Side-chain preferences of a minibinder against a peptidyl-prolyl cis-trans isomerase

The surface covered by the binder combines exposed strands, glycine-containing loops and short helical segments, and presents both nonpolar and polar side chains. It belongs to a peptidyl-prolyl cis-trans isomerase from Acetobacteraceae, and the binder is a helical protein of 75 residues. All structures here are models, so every effect on binding is a prediction rather than a measurement.

Target sequence: MTSRFKLTPYLLAAGMAVSLAACGSHKEAEPELTPAQQMDKLRSQPGVTVLKDGLAYKVLKSGPKDGEQPRPGDVMMLIYEGRLPDGSIFDSSEQHGDGAYMQMPLQGLVKGWMEALPMMHVGDTWMLYVPPELGYGHKAMGIIPADSPLIFRIQLLGVDHAH

Starting binder: EFSFYYYAILFYKYLNPIKGMSEEERKEKLREAYRAIKKKLEELEAAGDDSEETREMRSFLEFMKKMMEEKGVDV

The two are predicted to dock like this:
């Protein structure tokens, strides 16, 4: 009974925003976006799935449907890159060399990762859009400003179930 | 400001060799991440904190110590 509601209102709201931008007396350059506006922009991209808590993802590549899924405590083999909305890279598996992967337990990671990784299958590549409340929240961490949305590209290469 | 998750990812970052970083510097970065979490855990436990985050942090600190031992890194 409920199925497609979020897509329809979202498209209509986007259309209304476009009509505002079409007025010649308004500023044509967008002002600096707030964190909430940055997240809304990320969530509105084509192919993005938005979860109930506001976490969002886009599947770039699907591995086999029966591929292994990480469980809490498993060691994941993955390649990833973390960016801020301005495009700056704040973290990357690349620091270990070209084509290197990280071995990373599914443990102690930001809430957005702890939720998303169990949904992935080995062979998947996702874009993951993490709102601040599922990331570092109001805390500034290194080059990551307070209240930052986080953008991850995650390629899950393998899972090792430690005994 | 302290974030458990931030130091956890730093720990994972420094577990393996990094291009352009000496092994001595990398291992010291590992120790720094470990000590930051250990210090915060000690503060929380002294305050009587029994939250899920504190329990998660305790479990993670034990894991960190094991991984450092396996990599030959003393604390």
């Amino acid at each position: 009974m409920t199925s497609r509601f979020k897509l329809t209102p979202y498209l209509l709201a986007a259309g209304m925003a476009v009509s505002l931008a079409a007025c010649g007396s308004h500023k044509e350059a967008e002002p600096e976006l707030t964190p909430a506006q940055q997240m809304d922009k990320l969530r509105s991209q084509p192919g993005v799935t938005v979860l109930k808590d506001g976490l969002a993802y886009k599947v770039l590549k699907s591995g086999p449907k029966d591929g292994e899924q990480p469980r809490p405590g498993d060691v994941m083999m993955l390649i990833y890159e973390g960016r801020l909305p301005d495009g700056s890279i704040f973290d990357s598996s690349e620091q270990h060399g070209d084509g290197a992967y990280m071995q990373m337990p599914l443990q102690g990671l930001v809430k957005g990762w702890m939720e998303a990784l169990p949904m992935m299958h080995v062979g998947d590549t996702w874009m993951l859009y993490v709102p601040p409340e599922l990331g570092y929240g109001h805390k500034a961490m290194g080059i990551i400003p307070a209240d930052s949305p986080l953008i991850f590209r995650i390629q899950l290469l393998g899972v090792d179930h430690a005994h | 400001e302290f974030s458990f998750y931030y130091y956890a990812i730093l720990f994972y970052k420094y577990l393996n060799p990094i291009k352009g970083m000496s092994e001595e510097e990398r291992k010291e970065k590992l120790r720094e991440a470990y000590r930051a979490i250990k210090k915060k855990l000690e503060e929380l436990e002294a305050a009587g904190d029994d939250s899920e985050e504190t329990r998660e942090m305790r479990s993670f600190l034990e894991f960190m110590k094991k991984m450092m031992e396996e990599k030959g890194v003393d604390v």

The binder initially meets the target through its N-terminus, its first helix and the following loop, with further contacts from the third helix. Each candidate carries one mutation and is compared with the best design so far.

1. N16D is predicted to impair binding severely. The binder's N16, in the loop after the first helix, only grazes target H96, and with aspartate the complex cannot be modeled reliably. So slight a contact does not explain the loss, although a negative charge may be poorly tolerated here.

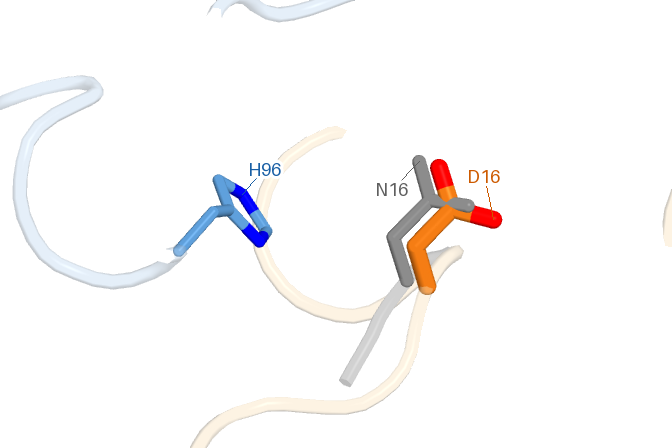
N16D overlaid on the earlier design's pose near target H96, with the old side chain gray, the new one orange and target residues blue. Here and below, any dashes link polar atoms that lie close in one sampled model; a bond that most other predictions lack is treated as absent in the text.

2. With S3A, predicted affinity decreases sharply. Serine in the binder's N-terminal loop rests against target M141, whereas the alanine candidate has no dependable placement. The hydroxyl may help organize the start of the helix, as serine often does.

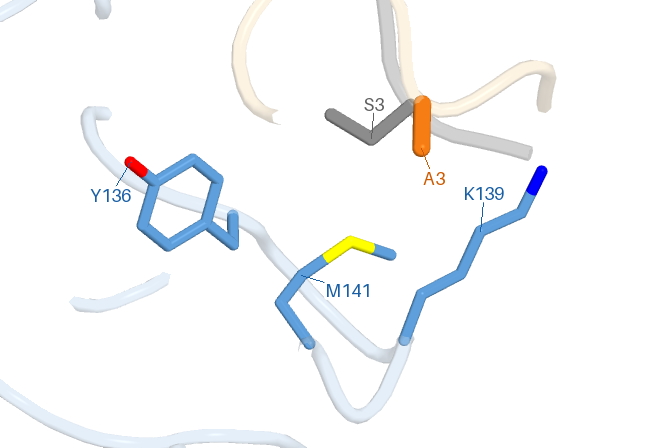
S3A beside target Y136, K139 and M141.

3. P17Q is strongly disfavored by the calculation. The backbone of binder P17 hydrogen-bonds to target H96; with glutamine, the binding mode becomes uncertain. The proline ring plausibly holds the loop in the shape this bond requires.

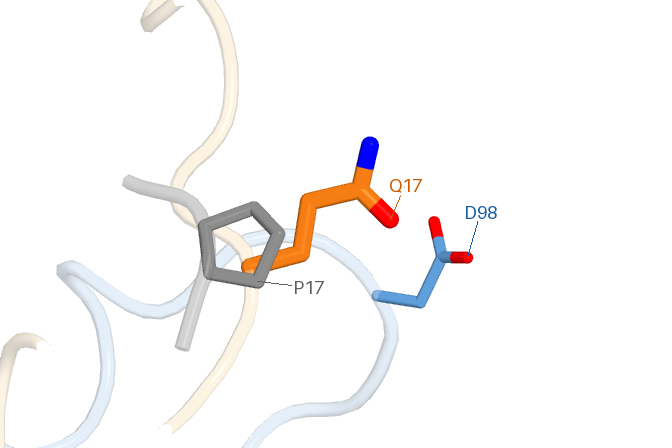
P17Q with target D98.

4. Y5P produces a large increase in predicted affinity. Tyrosine, early in the binder's first helix, lies against target G108, L109 and V110. Proline keeps the latter two and exchanges G108 for Y136. Its compact nonpolar ring probably fits this patch better, and proline is readily accommodated in a helix's first turn. This candidate becomes the best design so far.

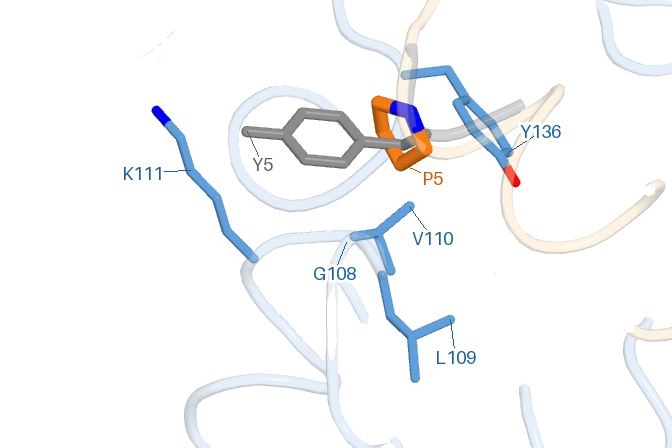
Y5P among target G108, L109, V110 and Y136.

5. K13R leaves predicted affinity essentially unchanged. Lysine, late in the binder's first helix, touches and hydrogen-bonds to target Q95 and has a backbone hydrogen bond with H96. Arginine still touches Q95 but trades these bonds for a salt bridge with target D91. The exchange appears even, and lysine is retained.

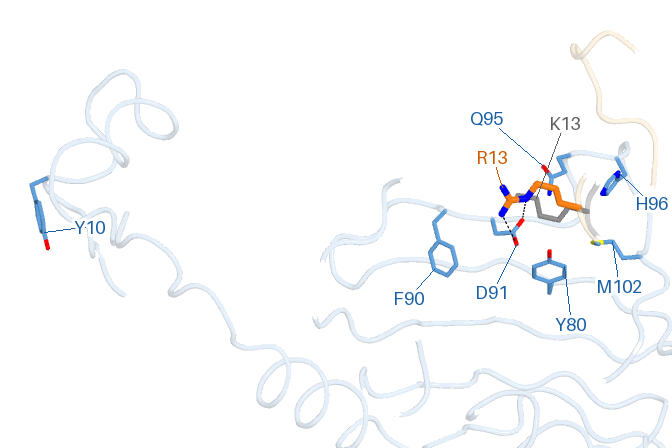
K13R near target D91, Q95 and H96.

6. The calculation disfavors Y12S. From the binder's first helix, tyrosine covers target M104, P105 and L109 and hydrogen-bonds to the Q107 backbone; serine only brushes the strand from M102 to P105. Neighboring contacts shift: binder I9 moves from target M104 to L109, binder K13 stops resting on Q95, and binder N16 gains M102 and the Q103 backbone. These gains apparently cannot replace the aromatic ring and its hydroxyl.

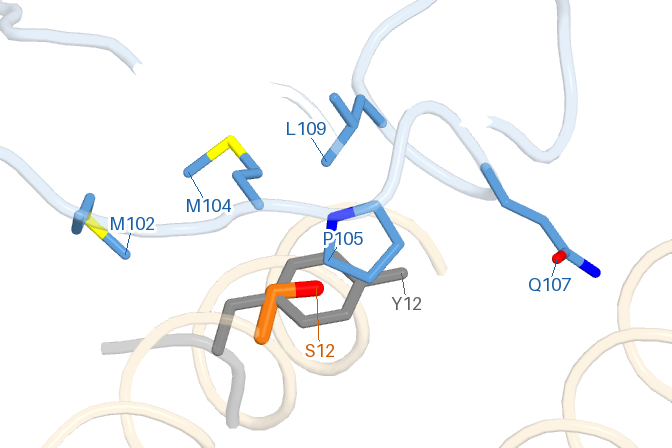
Y12S with target M104, P105, Q107 and L109.

7. S59K has no appreciable effect on predicted binding. Neither serine nor lysine at this position in the binder's third helix keeps contact with the target, so the added charge has no evident partner. The mutation is not kept.

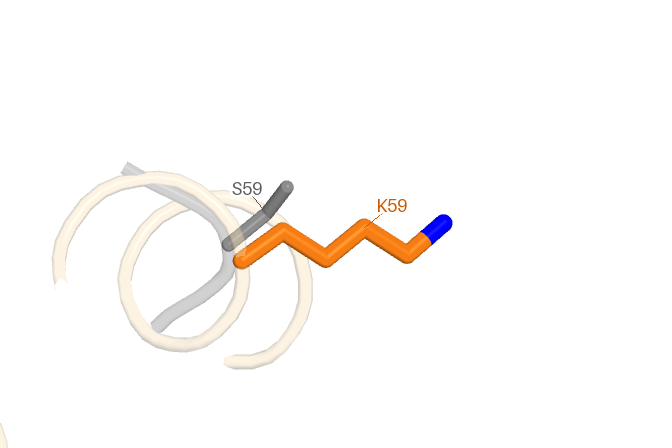
S59K, with no target residue close enough to be drawn.

8. Predicted affinity decreases greatly with Y6V. Tyrosine in the binder's first helix lies against target Y136 and M141, and the valine candidate yields no trustworthy complex. Valine is also nonpolar, but is probably too short to span these side chains and is less suited to a helix.

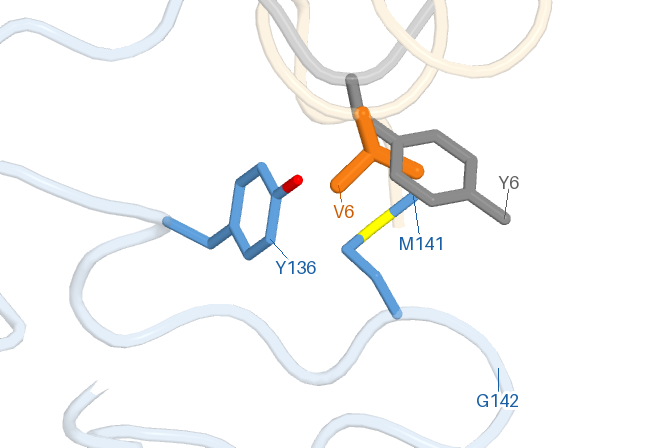
Y6V facing target Y136, M141 and G142.

9. N16Q is predicted to improve binding. Where the binder's asparagine only skims target H96, glutamine settles against H96 and M102 and hydrogen-bonds to the backbone of Y101 and Q103. The extra methylene seems to bring the neutral amide within reach of these groups; aspartate offered neither the length nor a hydrogen-bond donor. N16Q joins Y5P in the best design so far.

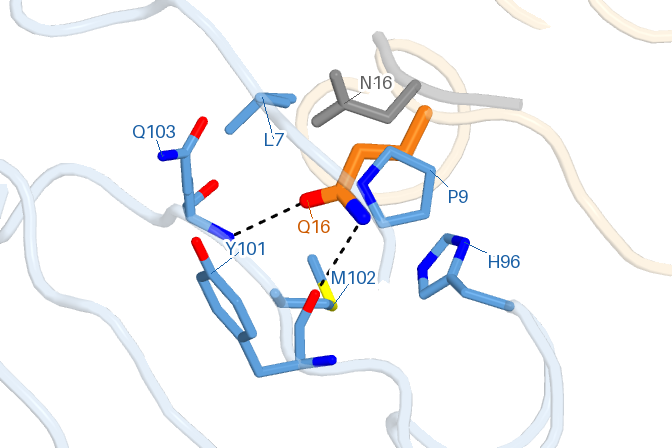
N16Q with target H96, Y101, M102 and Q103.

10. The reversion P5Y is disfavored by the calculation. Tyrosine at the start of the binder's helix regains target G108 and loses Y136, while binder F63 picks up target P105. The preference for proline thus persists alongside Q16, consistent with a useful contact to Y136.

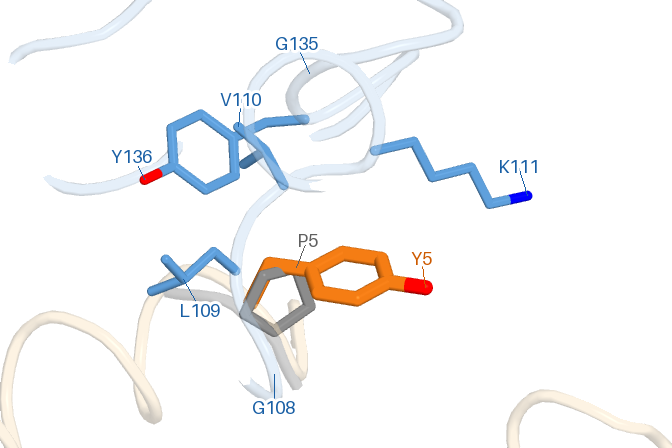
P5Y near target G108, L109, V110 and Y136.

11. For E56Q, predicted affinity stays about the same. Glutamate in the binder's third helix makes only fleeting contact with target G108, and glutamine has no persistent partner. The charge seems to matter little at this periphery, and glutamate stays.

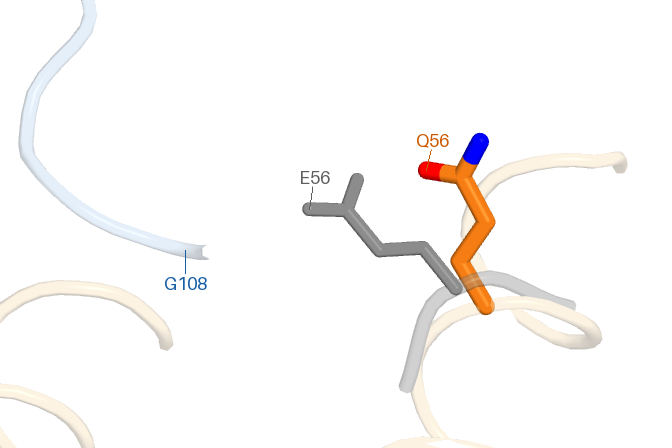
E56Q and target G108.

12. F2L is predicted to impair binding greatly. The backbone of F2, in the binder's N-terminal loop, hydrogen-bonds to target K139, whereas leucine holds no lasting contact. Binder P5 also loses target Y136, although binder F63 gains P105. Since the lost bond involves the backbone, the aromatic ring may act indirectly by positioning the terminus.

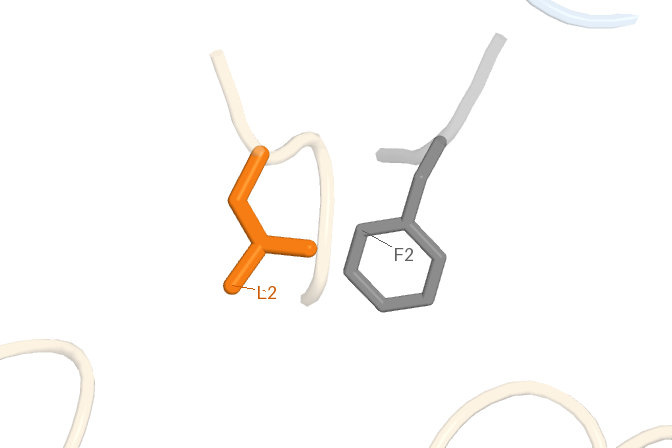
F2L with the old binder overlaid on the new pose and no target residue near enough to be drawn.

13. Predicted affinity increases with K13N. In the current model, the binder's lysine forms a salt bridge with target D91 and touches and hydrogen-bonds to Q95. Asparagine hydrogen-bonds to target Y80, D91, Q95 and H96 and nestles against Q95, H96 and M102, while binder K19 gains target G97. A short amide that both donates and accepts bonds appears to suit this polar cluster better than either long cation. K13N is carried forward with Y5P/N16Q.

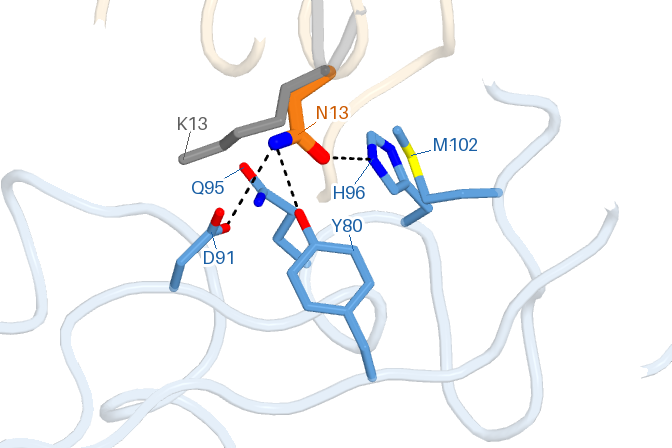
K13N among target Y80, D91, Q95, H96 and M102.

14. I18S is heavily disfavored by the calculation. Isoleucine in the binder's loop leans on target Q95 and H96, which serine scarcely reaches. Although these target residues are polar, they offer surface for a nonpolar side chain to cover, and isoleucine may also shelter the adjacent hydrogen bonds.

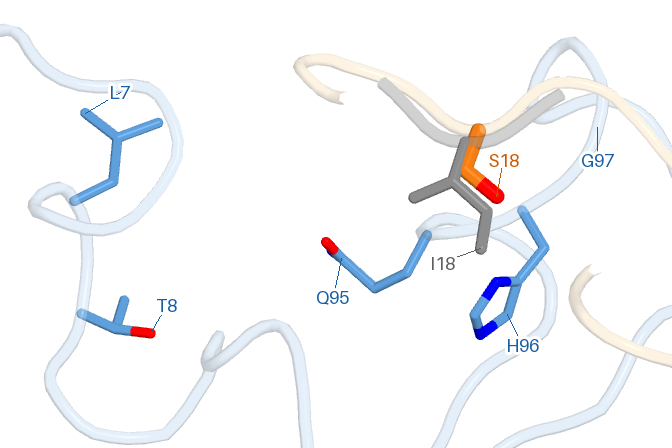
I18S beside target Q95, H96 and G97.

15. S3W is predicted to impair binding. Tryptophan preserves the loop's contact with target M141, but binder F2 loses its backbone bond to target K139 and binder K19 loses G97. The bulky ring may displace the terminus. As alanine also fared poorly, serine's combination of small size and a hydroxyl seems to matter.

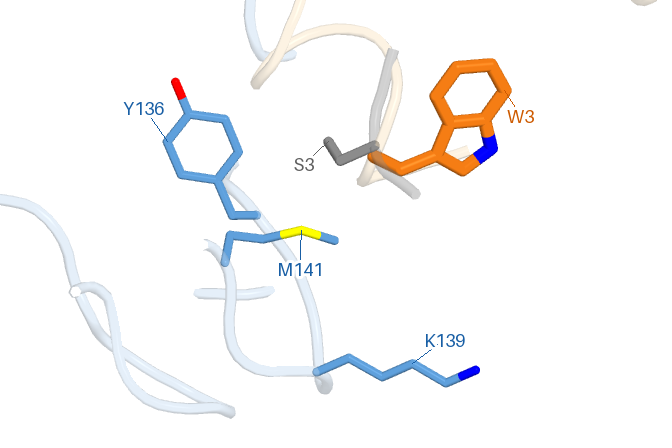
S3W with target Y136, K139 and M141.

16. E1I causes a large decrease in predicted affinity. Both glutamate and isoleucine at the binder's N-terminus touch target K139, but binder P5 loses target Y136. Removing a negative charge near the lysine could contribute, although no salt bridge was modeled and the contacts only partly explain the effect.

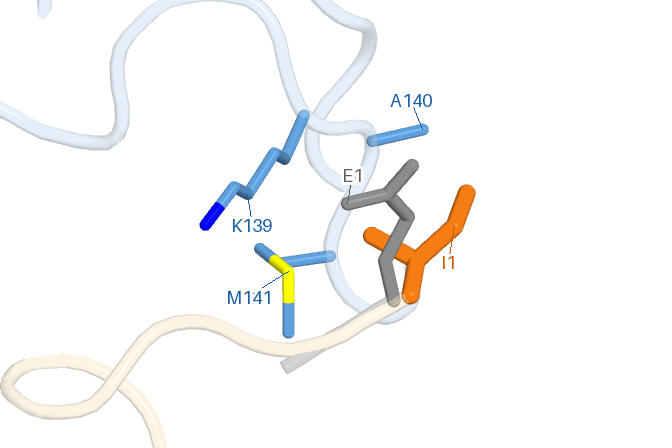
E1I near target K139, A140 and M141.

17. The calculation strongly disfavors P17Y. With tyrosine in the binder's loop, no reliable arrangement emerges to replace the one in which proline's backbone bonds to target H96. Glutamine behaved similarly, suggesting that the loop depends on proline's constrained backbone.

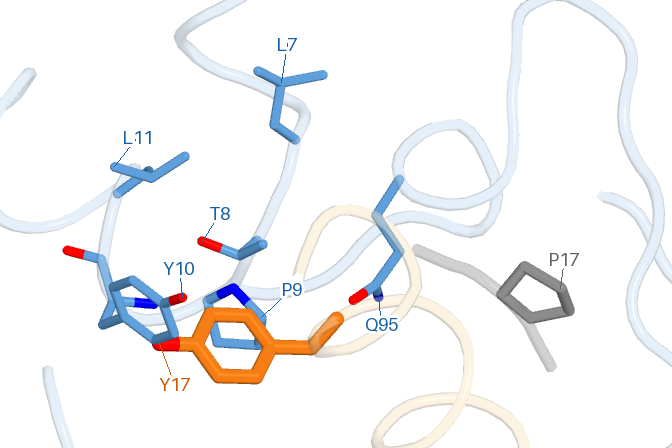
P17Y overlaid on the earlier design's pose, near target L7, P9, Y10 and Q95.

The best design overall is Y5P/K13N/N16Q. Its predicted binding is much improved over the starting design, and its interface is modeled with confidence.

Final binder: EFSFPYYAILFYNYLQPIKGMSEEERKEKLREAYRAIKKKLEELEAAGDDSEETREMRSFLEFMKKMMEEKGVDV

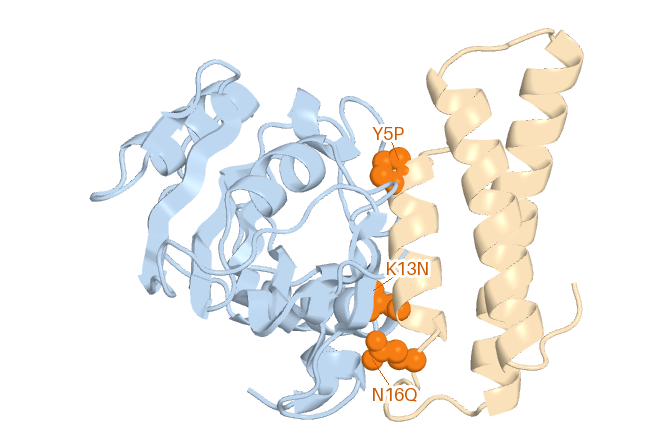
The final complex, with the target pale blue, the binder pale orange and the side chains that differ from the start as orange spheres.

On the nonpolar part of this target, the predictions favor a compact proline at binder position 5 against target L109, V110 and Y136, flanked in the interface by tyrosines: binder Y6 on target Y136 and M141, and binder Y12 across target M104, P105 and L109. On the polar part, they favor neutral amides of the appropriate length, with asparagine at binder position 13 for target Y80, D91, Q95 and H96, and glutamine at 16 for the target backbone at Y101 and Q103.

The calculations also favor keeping the binder's E1, F2 and S3 beside target K139 and M141, and its rigid P17 and nonpolar I18 beside target Q95 and H96. The changes to avoid are shrinking the side chains at binder positions 6, 12 or 18, placing aspartate at 16, replacing either proline and disturbing the N-terminus. The charge changes tried at binder positions 56 and 59, which lie largely clear of the target, make little predicted difference.